The target was a CZB domain-containing protein from Chitinibacteraceae, possibly a single domain of a larger protein. The binder was a nanobody, with residues numbered sequentially along each chain rather than by an antibody scheme.

Target sequence: MEKLVAANQLNTFVEVSKIDHIAFKFKVYESVAGGAAMPNINDPHQCRFGRWYYEGEGKAQAGNHPVYRELEAPHNEIHQMGSQAFSAWQAGQKSQVIEALNRMENTSLKMIHILDKLID

Starting binder: QVQLVESGGGLVQPGGSLRLSCAASRSISGVVYVGWYRQAPGKERESVASHLTGYGTYYADSVKGRFTISRDNAKNTVYLQMNSLKPEDTAVYYCTTLDLRRRSISWGQGTQVTVSS

Here is the predicted structure of the unmutated complex.
């Protein structure tokens, strides 16, 4: 019973994390390509995944999984690339906007792949 | 929602040309970002060419002057023209699109390009 509930809770959190990162990416594109003002980019430690990983249930729920520690770098990079895209956009540095978005898309796919492995 | 299917890959000699197509199952009029990526065996996937509406086109240094990204909205297709191909261009090539209006991000299954003497 408790193991089944814990597994279901982890699966749900993984899906929420994917949705949050997709929503984050669209906020970036809405600003740089859609003309919308961008709100403040969150610190990677303060988003829902970041709090789970650094301060929350992540280690207890998934810390023994071989890929758990692989999550940190791509998660941080997605936030970094979104922030760099926004900064380049504000500075009128067009090529740097595209380069940040290219990196963000590649890393986002890697992050999703690792998250899927976590719940195998 | 939007399915992307790459085609046009194959075996070609060094110096040859290929045109990759990325056919979308739905209209691409709302697509603001198009990317071509490649992954060689044992290597990280890398950006090859991309286009962002309002910003223009990016090419990796290794392909500048040889590759050209384009799109045809009437045919719902994105292209990568690859000229002066080198063995180092051997990889699986993937396309991606981001449609802001549909809030949709799509990746294709990939197409193999092999450049061999």
């Amino acid at each position: 019973m408790e193991k089944l509930v814990a597994a279901n809770q982890l699966n749900t959190f993984v899906e929420v994390s994917k949705i949050d990162h997709i929503a984050f990416k669209f906020k970036v594109y809405e600003s740089v390509a859609g003309g919308a003002a961008m709100p403040n980019i969150n610190d990677p430690h303060q988003c829902r995944f970041g709090r789970w990983y650094y301060e929350g249930e992540g280690k207890a729920q998934a810390g023994n999984h071989p890929v758990y520690r692989e999550l940190e770098a791509p998660h941080n990079e997605i936030h970094q690339m979104g922030s760099q895209a926004f900064s380049a956009w504000q500075a009128g540095q067009k090529s740097q906007v595209i380069e940040a978005l290219n990196r963000m898309e590649n890393t986002s796919l890697k992050m999703i792949h690792i998250l899927d492995k976590l719940i195998d | 929602q939007v399915q992307l299917v790459e085609s046009g890959g194959g075996l070609v000699q060094p110096g040859g040309s290929l045109r990759l197509s990325c056919a979308a199952s739905r209209s691409i009029s709302g697509v603001v970002y198009v990317g071509w990526y490649r992954q060689a065996p044992g290597k990280e996937r890398e950006s090859v060419a991309s286009h962002l509406t309002g910003y223009g086109t990016y090419y990796a240094d290794s392909v500048k002057g040889r590759f050209t990204i384009s799109r045809d909205n009437a045919k719902n297709t994105v292209y990568l023209q690859m000229n002066s191909l080198k063995p180092e261009d051997t990889a699986v090539y993937y396309c991606t699109t981001l449609d802001l209006r549909r809030r949709s991000i799509s990746w294709g299954q990939g197409t193999q390009v092999t450049v061999s003497s």

The site lay on the target's helices, along two stretches running roughly from I22 to G34 and from W89 to L109. It mixed aromatic and aliphatic side chains (F26, Y29, I98, L101) with polar and charged ones (E30, K94, N102, E105). The starting binder met it with all three CDR loops and part of its framework.

Every structure and binding outcome here came from computational prediction, not from experiment. Each step edited the working design, meaning the best design up to that point, and was compared with it.

## Step 1: S104N

Carrying S104N, the binder was predicted to bind about as well as the starting design. Binder S104, in CDR3, only grazed target F26, and asparagine did the same. One small polar side chain had replaced another at the edge of the interface, and the edit was not kept.

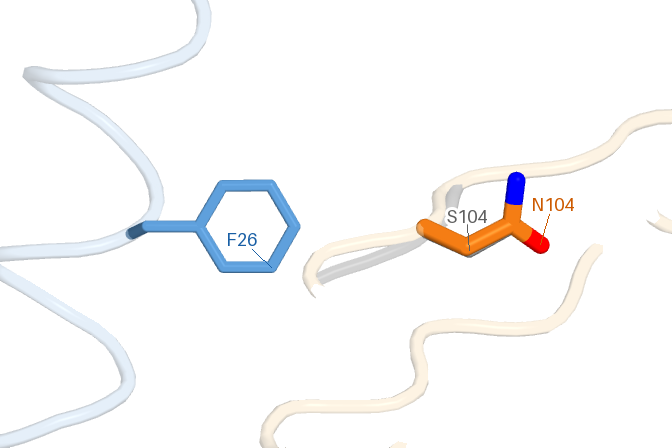
S104N beside target F26, with the old side chain in gray, the new one in orange and target residues in blue. In every panel, a dashed line is a polar contact in that particular model; the text goes by what most predictions agree on, which may be fewer bonds.

## Step 2: D99N

Against the target, the D99N form performed better in the prediction and became the working design. This CDR3 position made only glancing contact with target F26 before and after, so the contacts did not explain the gain. Asparagine keeps the shape of aspartate without its negative charge, which may have suited a surface bearing target E30 and E105.

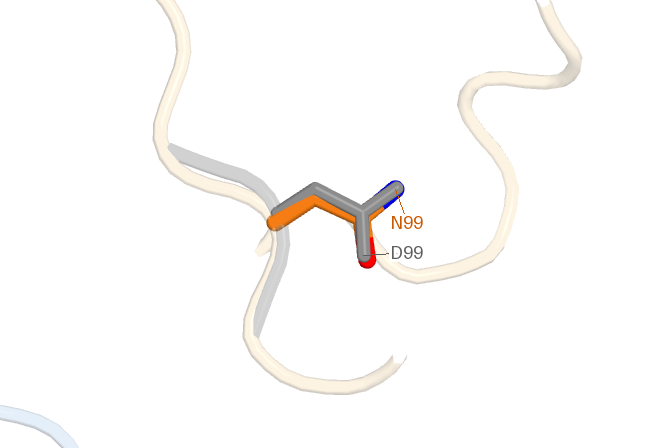
D99N, with no target residue near enough to be drawn.

## Step 3: G56Y

The edit G56Y brought a large decline in predicted binding and was dropped. Binder G56, in CDR2, had brushed target I98, whereas the tyrosine found no steady contact and the pose shifted. Binder L52 lost target I98, and the hydrogen bonds from the binder's G54 backbone to target K94 and from binder Y55 to the target's V32 backbone disappeared. The loop probably needed glycine's small size or flexibility to seat these neighbors.

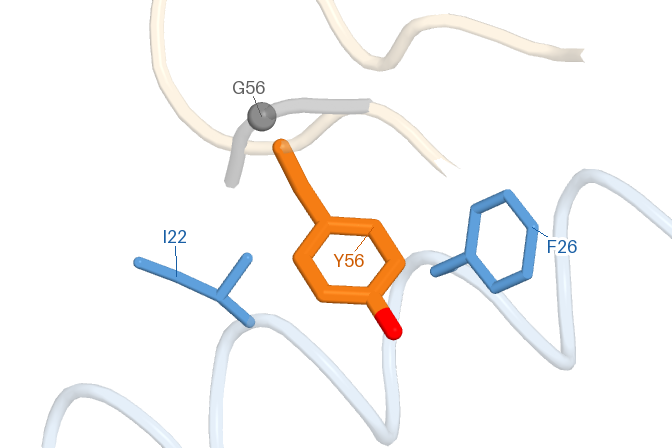
G56Y with target I22 and F26, the old binder laid onto the new pose.

## Step 4: L100Y

With L100Y, the binder was expected to bind worse than the working design, so leucine stayed. Binder L100, in CDR3, had rested against target F26, Y29, E30 and A33. Tyrosine reached target G34 but gave up F26, suggesting that the long, flat ring fitted this spot less well.

Contacts also changed farther away. Binder Y58 gained target N102 and the framework gained target N106 and L109 contacts, while losses included binder Y33 against target E105 and the salt bridge from binder E44 to target K110.

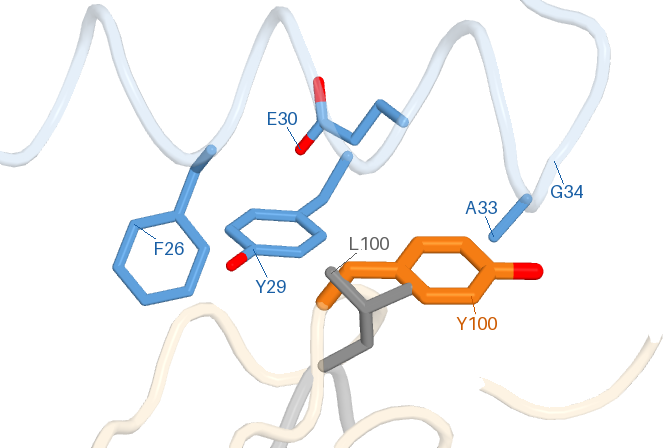
L100Y among target F26, Y29, E30, A33 and G34.

## Step 5: Y33L

The Y33L form performed far worse in the prediction and was set aside. Binder Y33, in CDR1, had lain against target Y29 and E105 and hydrogen-bonded to target N102. With leucine, the binder could not be placed reliably on the target. Leucine is hydrophobic but lacks tyrosine's reach, ring and hydroxyl, any of which might have mattered on this partly polar patch.

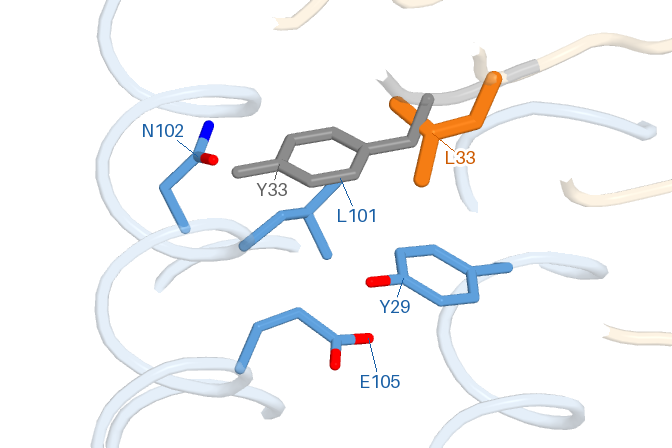
Y33L with target Y29, L101, N102 and E105.

## Step 6: G54I

G54I cut predicted binding sharply, and glycine was retained. The backbone of binder G54, in CDR2, had hydrogen-bonded to target K94, but the variant gave no trustworthy complex. Isoleucine branches close to the backbone and restricts its angles, so it may have prevented the loop from taking the shape that presented this bond.

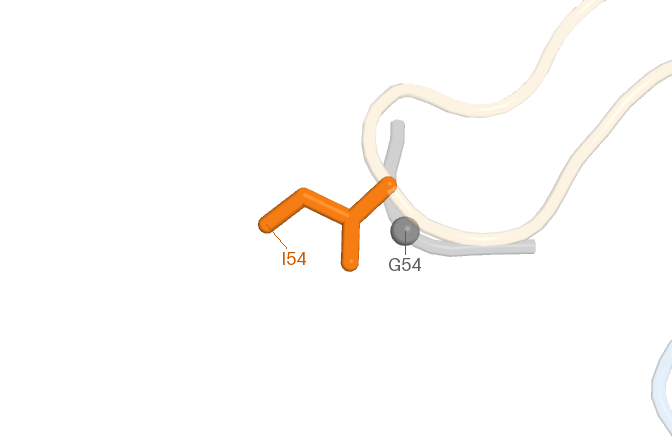
G54I laid onto the earlier design's pose, with no target residue close enough to be drawn.

## Step 7: L100S

Carrying L100S, the binder was predicted to bind far worse, and the edit was discarded. Leucine's contacts with target F26, Y29, E30 and A33 gave way to an uncertain placement of the whole binder. Serine is short and polar, and probably could not cover the nonpolar surface that leucine had buried.

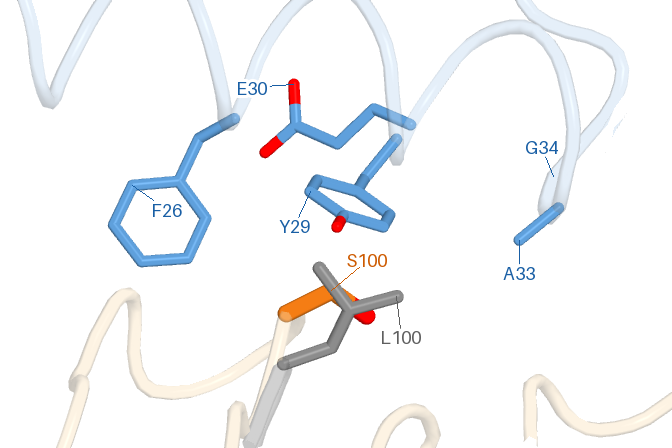
L100S near target F26, Y29, E30, A33 and G34.

## Step 8: L98K

Against the target, the L98K form was computed to perform worse and was not kept. Binder L98, in CDR3, had nestled against the rings of target F26 and Y29. Lysine held on to Y29 and formed a salt bridge with target E105, but let go of F26.

Although the framework picked up contacts, binder V32 lost target A33, and binder Y33 lost target N102 and E105. The new charge pair apparently did not repay the loss of hydrophobic contact and the disturbance to CDR1.

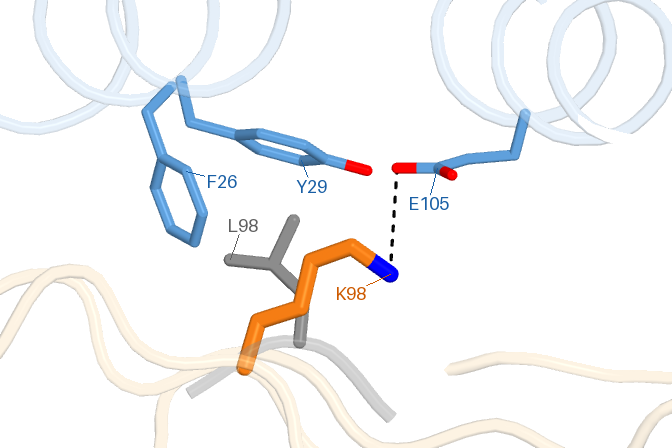
L98K with target F26, Y29 and E105.

## Step 9: R103F

The edit R103F caused a steep fall in predicted binding and was dropped. Binder R103, in CDR3, had done two jobs, leaning on target F26 and forming a salt bridge with target E30. With phenylalanine, no dependable binding geometry emerged. A ring could in principle stack on F26, but it offers nothing to the carboxylate of E30.

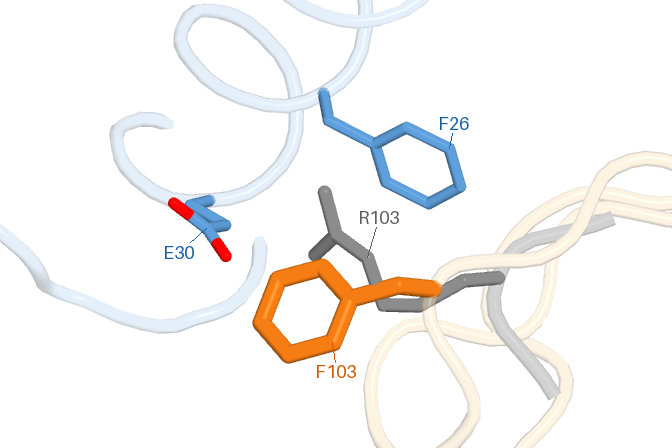
R103F beside target F26 and E30.

## Step 10: L98G

With L98G, the binder was expected to bind far worse, so the working design stood. Glycine removed the side chain that had met target F26 and Y29, and the complex became uncertain. The decline was larger than with lysine, whose carbon chain had still reached Y29. This suggested a need for nonpolar bulk, though glycine may also have loosened the loop.

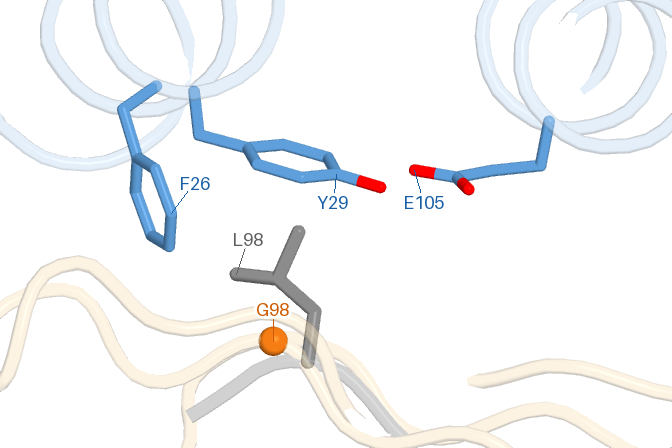
L98G with target F26, Y29 and E105.

## Step 11: L100K

The L100K form did far worse in the prediction and was discarded. Leucine's neighbors had included target E30, a possible partner for lysine, yet the variant found no reliable placement. Taken with tyrosine and serine, the result suggested that this spot beside target F26, Y29 and A33 preferred a medium-sized nonpolar side chain.

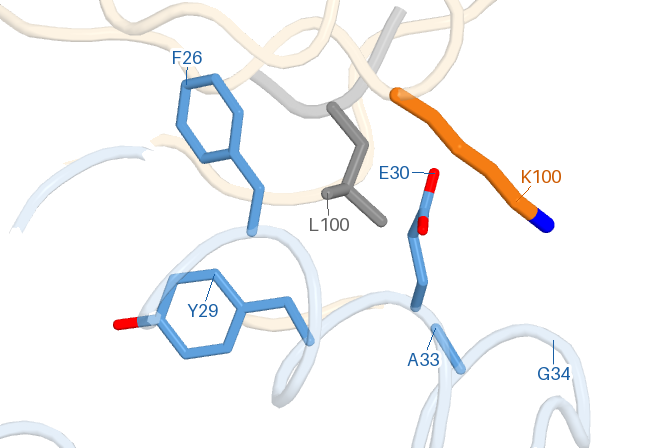
L100K among target F26, Y29, E30, A33 and G34.

## Step 12: Y58L

Y58L lowered predicted binding and was not carried forward. Binder Y58, in CDR2, had lain against target I98 and E99. The variant took a different pose, in which the leucine touched target F26 on the other stretch of the site. The broad tyrosine ring may therefore have helped set the binder's orientation.

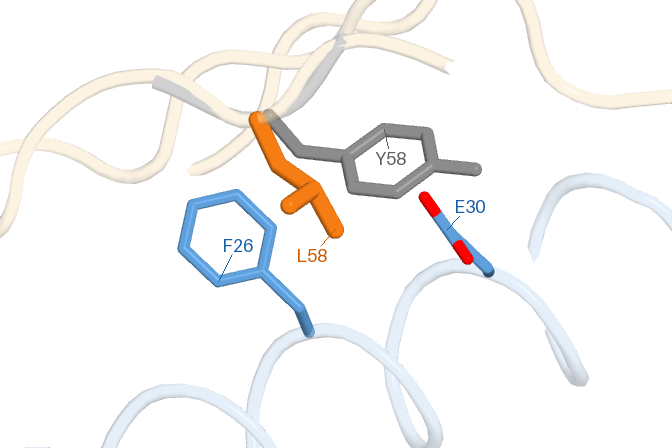
Y58L with target F26 and E30, the old binder laid onto the new pose.

## Step 13: L52K

Carrying L52K, the binder was predicted to bind far worse, and the edit was dropped. Binder L52, in CDR2, had sat in a hydrophobic cluster of target Y29, I98 and L101. With lysine, the binder's position could not be established. Burying a charge among those side chains, away from water, was probably too costly.

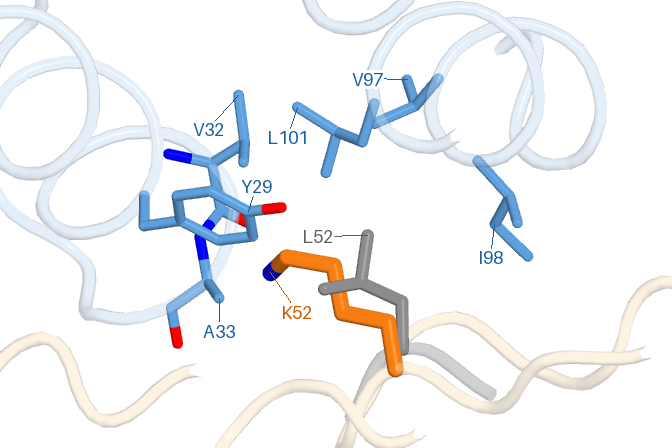
L52K laid onto the earlier design's pose, with target Y29, V32, A33, V97, I98 and L101.

## Step 14: R103L

Against the target, the R103L form performed far worse in the prediction, so arginine stayed. Leucine might have supplied nonpolar contact with target F26, but it could not replace the salt bridge to target E30, and no credible complex resulted. As with phenylalanine, hydrophobicity alone seemed insufficient here.

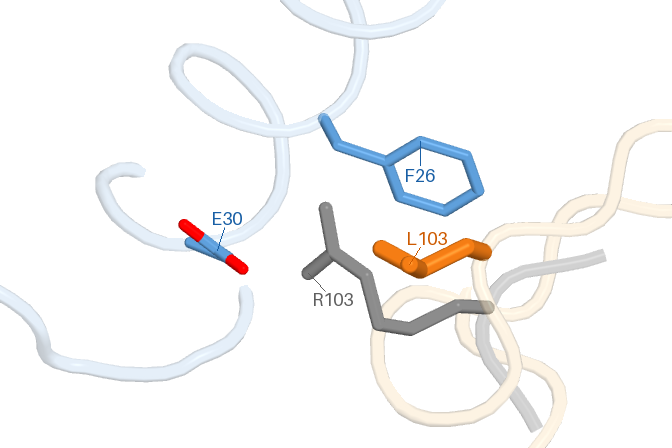
R103L laid onto the earlier design's pose, with target F26 and E30.

## Step 15: S104R

The edit S104R left predicted binding about unchanged and was not adopted. Arginine skimmed target F26 just as serine and asparagine had, consistent with a position largely exposed to solvent.

Elsewhere, binder Y37 traded the backbone of target N102 for target L109, binder S47 replaced binder R45 in bonding to target N106, and binder Y58 gained target N102 while binder Y33 lost target E105. Much of this rearrangement had also appeared with L100Y, so it was unlikely to explain that earlier decline alone.

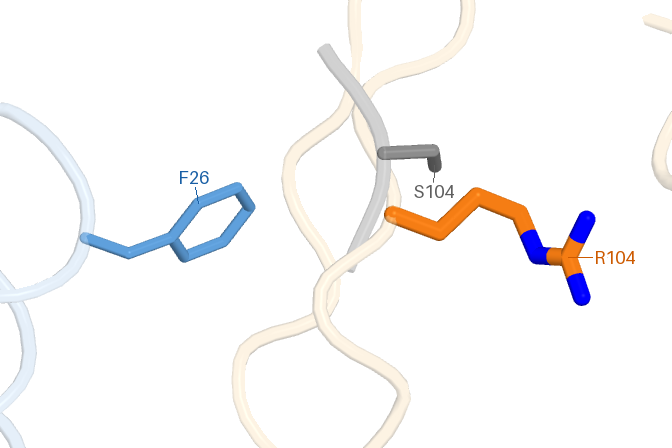
S104R beside target F26.

## Step 16: V32W

With V32W, the binder was expected to bind far worse, and valine was retained. Binder V32, in CDR1, had made a compact contact with target A33, whereas tryptophan left the complex poorly defined. Alanine allows a partner to come very close to the helix, and there was probably no room for a large indole ring.

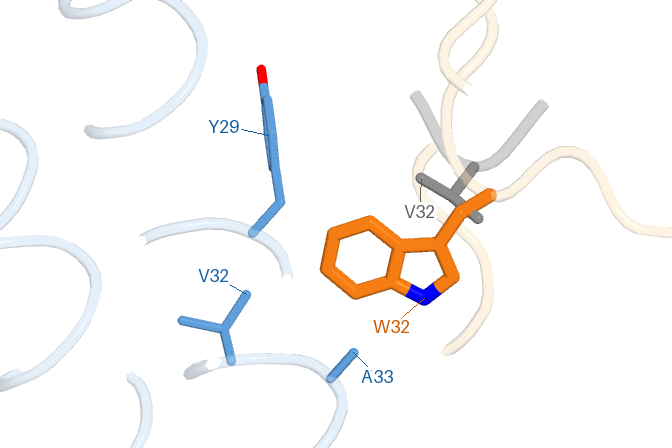
V32W with target Y29, V32 and A33.

## Step 17: R103Y

The R103Y form fared far worse in the prediction and was set aside. Tyrosine offered a ring for target F26 and a hydroxyl that might have bonded to target E30, yet the binder again had no convincing placement. Phenylalanine, leucine and tyrosine all lacked arginine's positive charge, which pointed to the salt bridge, although arginine's length and flexibility may also have counted.

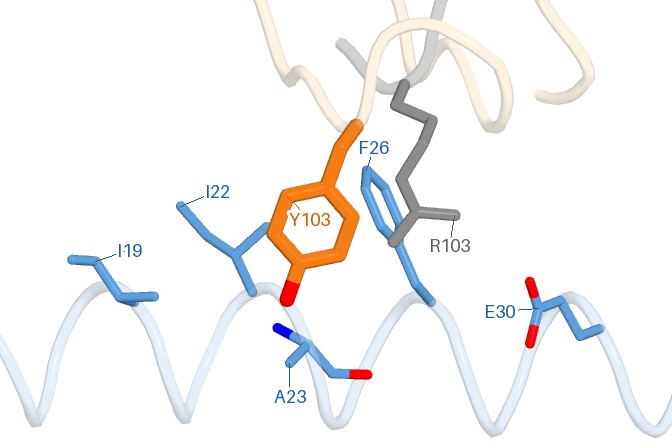
R103Y with target I19, I22, A23, F26 and E30.

## Step 18: Y33H

Y33H produced a large drop in predicted binding and was not kept. Histidine is aromatic and can hydrogen-bond, but no reliable complex formed to replace tyrosine's contacts with target Y29, N102 and E105. Both histidine and leucine are shorter than tyrosine, suggesting that the position needed the size and reach of the larger ring.

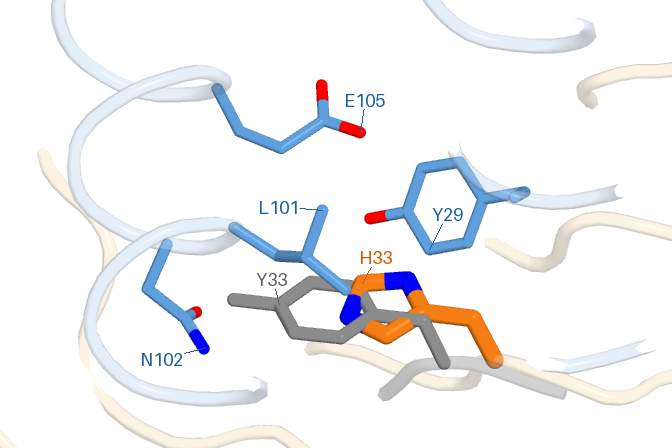
Y33H with target Y29, L101, N102 and E105.

## Step 19: L52F

Carrying L52F, the binder was predicted to bind better, and this became the working design. Phenylalanine kept leucine's contacts with target Y29, I98 and L101 and extended to target N102. It probably filled the hydrophobic cluster more completely, without the charge that lysine had brought.

Binder V32 also gained target Y29, and binder Y37 moved from the backbone of target N102 to target N106 and L109. The hydrogen bond from binder Y33 to target N102 and the salt bridge from binder E44 to target K110 were lost, so neither appeared essential.

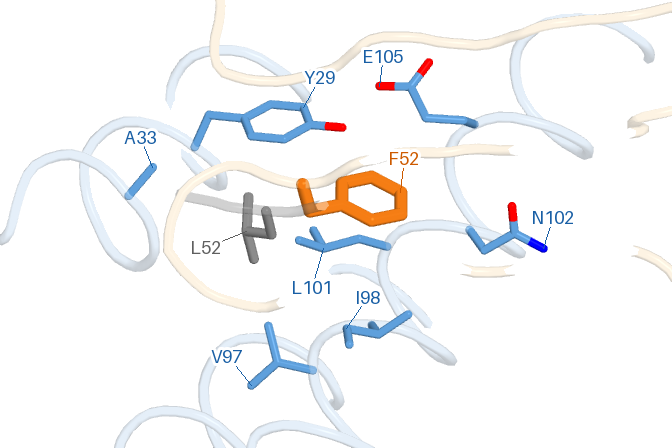
L52F among target Y29, A33, V97, I98, L101, N102 and E105.

## The final design

The best design overall carried L52F/D99N. It had a confidently modelled interface and was predicted to bind far better than the starting binder, with each edit having improved the prediction in its own step.

Final binder: QVQLVESGGGLVQPGGSLRLSCAASRSISGVVYVGWYRQAPGKERESVASHFTGYGTYYADSVKGRFTISRDNAKNTVYLQMNSLKPEDTAVYYCTTLNLRRRSISWGQGTQVTVSS

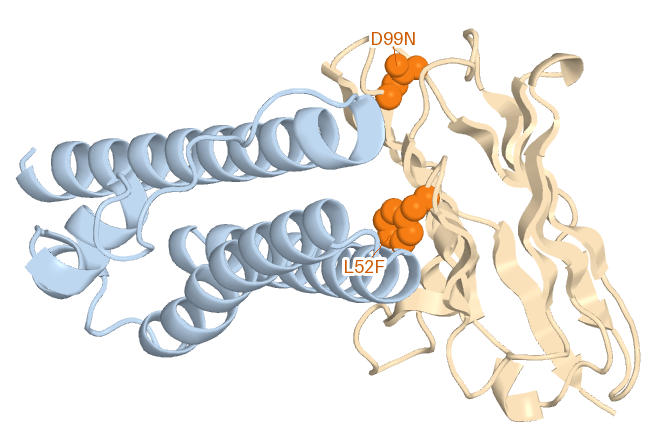
The whole final complex, with the target in pale blue, the binder in pale orange and the side chains that differ from the start as orange spheres.

## What this target wants

The predictions favored close nonpolar coverage of target F26 and Y29. Binder positions 98 and 100 supplied it best with leucine, and binder position 52 did best with phenylalanine, which joined target Y29 to I98 and L101. Binder position 33 favored a full-sized tyrosine against target Y29 and E105, while position 103 favored arginine, lying on target F26 and pairing with E30.

Around this core, the predictions favored a compact valine at binder position 32, glycine at 54 and 56, and tyrosine at 58. Neutral asparagine was preferred to aspartate at binder position 99, for reasons the contacts left open, and position 104 tolerated each polar side chain tried. Binder Y55, Y37, S50, I105 and W107 also contacted the target in the final model, but their preferences were untested.

The changes to avoid, by these predictions, were lysine at the binder's hydrophobic positions even with a target glutamate nearby, smaller side chains at 33, 58, 98 or 100, and uncharged replacements for R103. Extra bulk was favored at binder position 52, where the target's hydrophobic cluster appeared to have room, and disfavored at 32, 54, 56 and 100.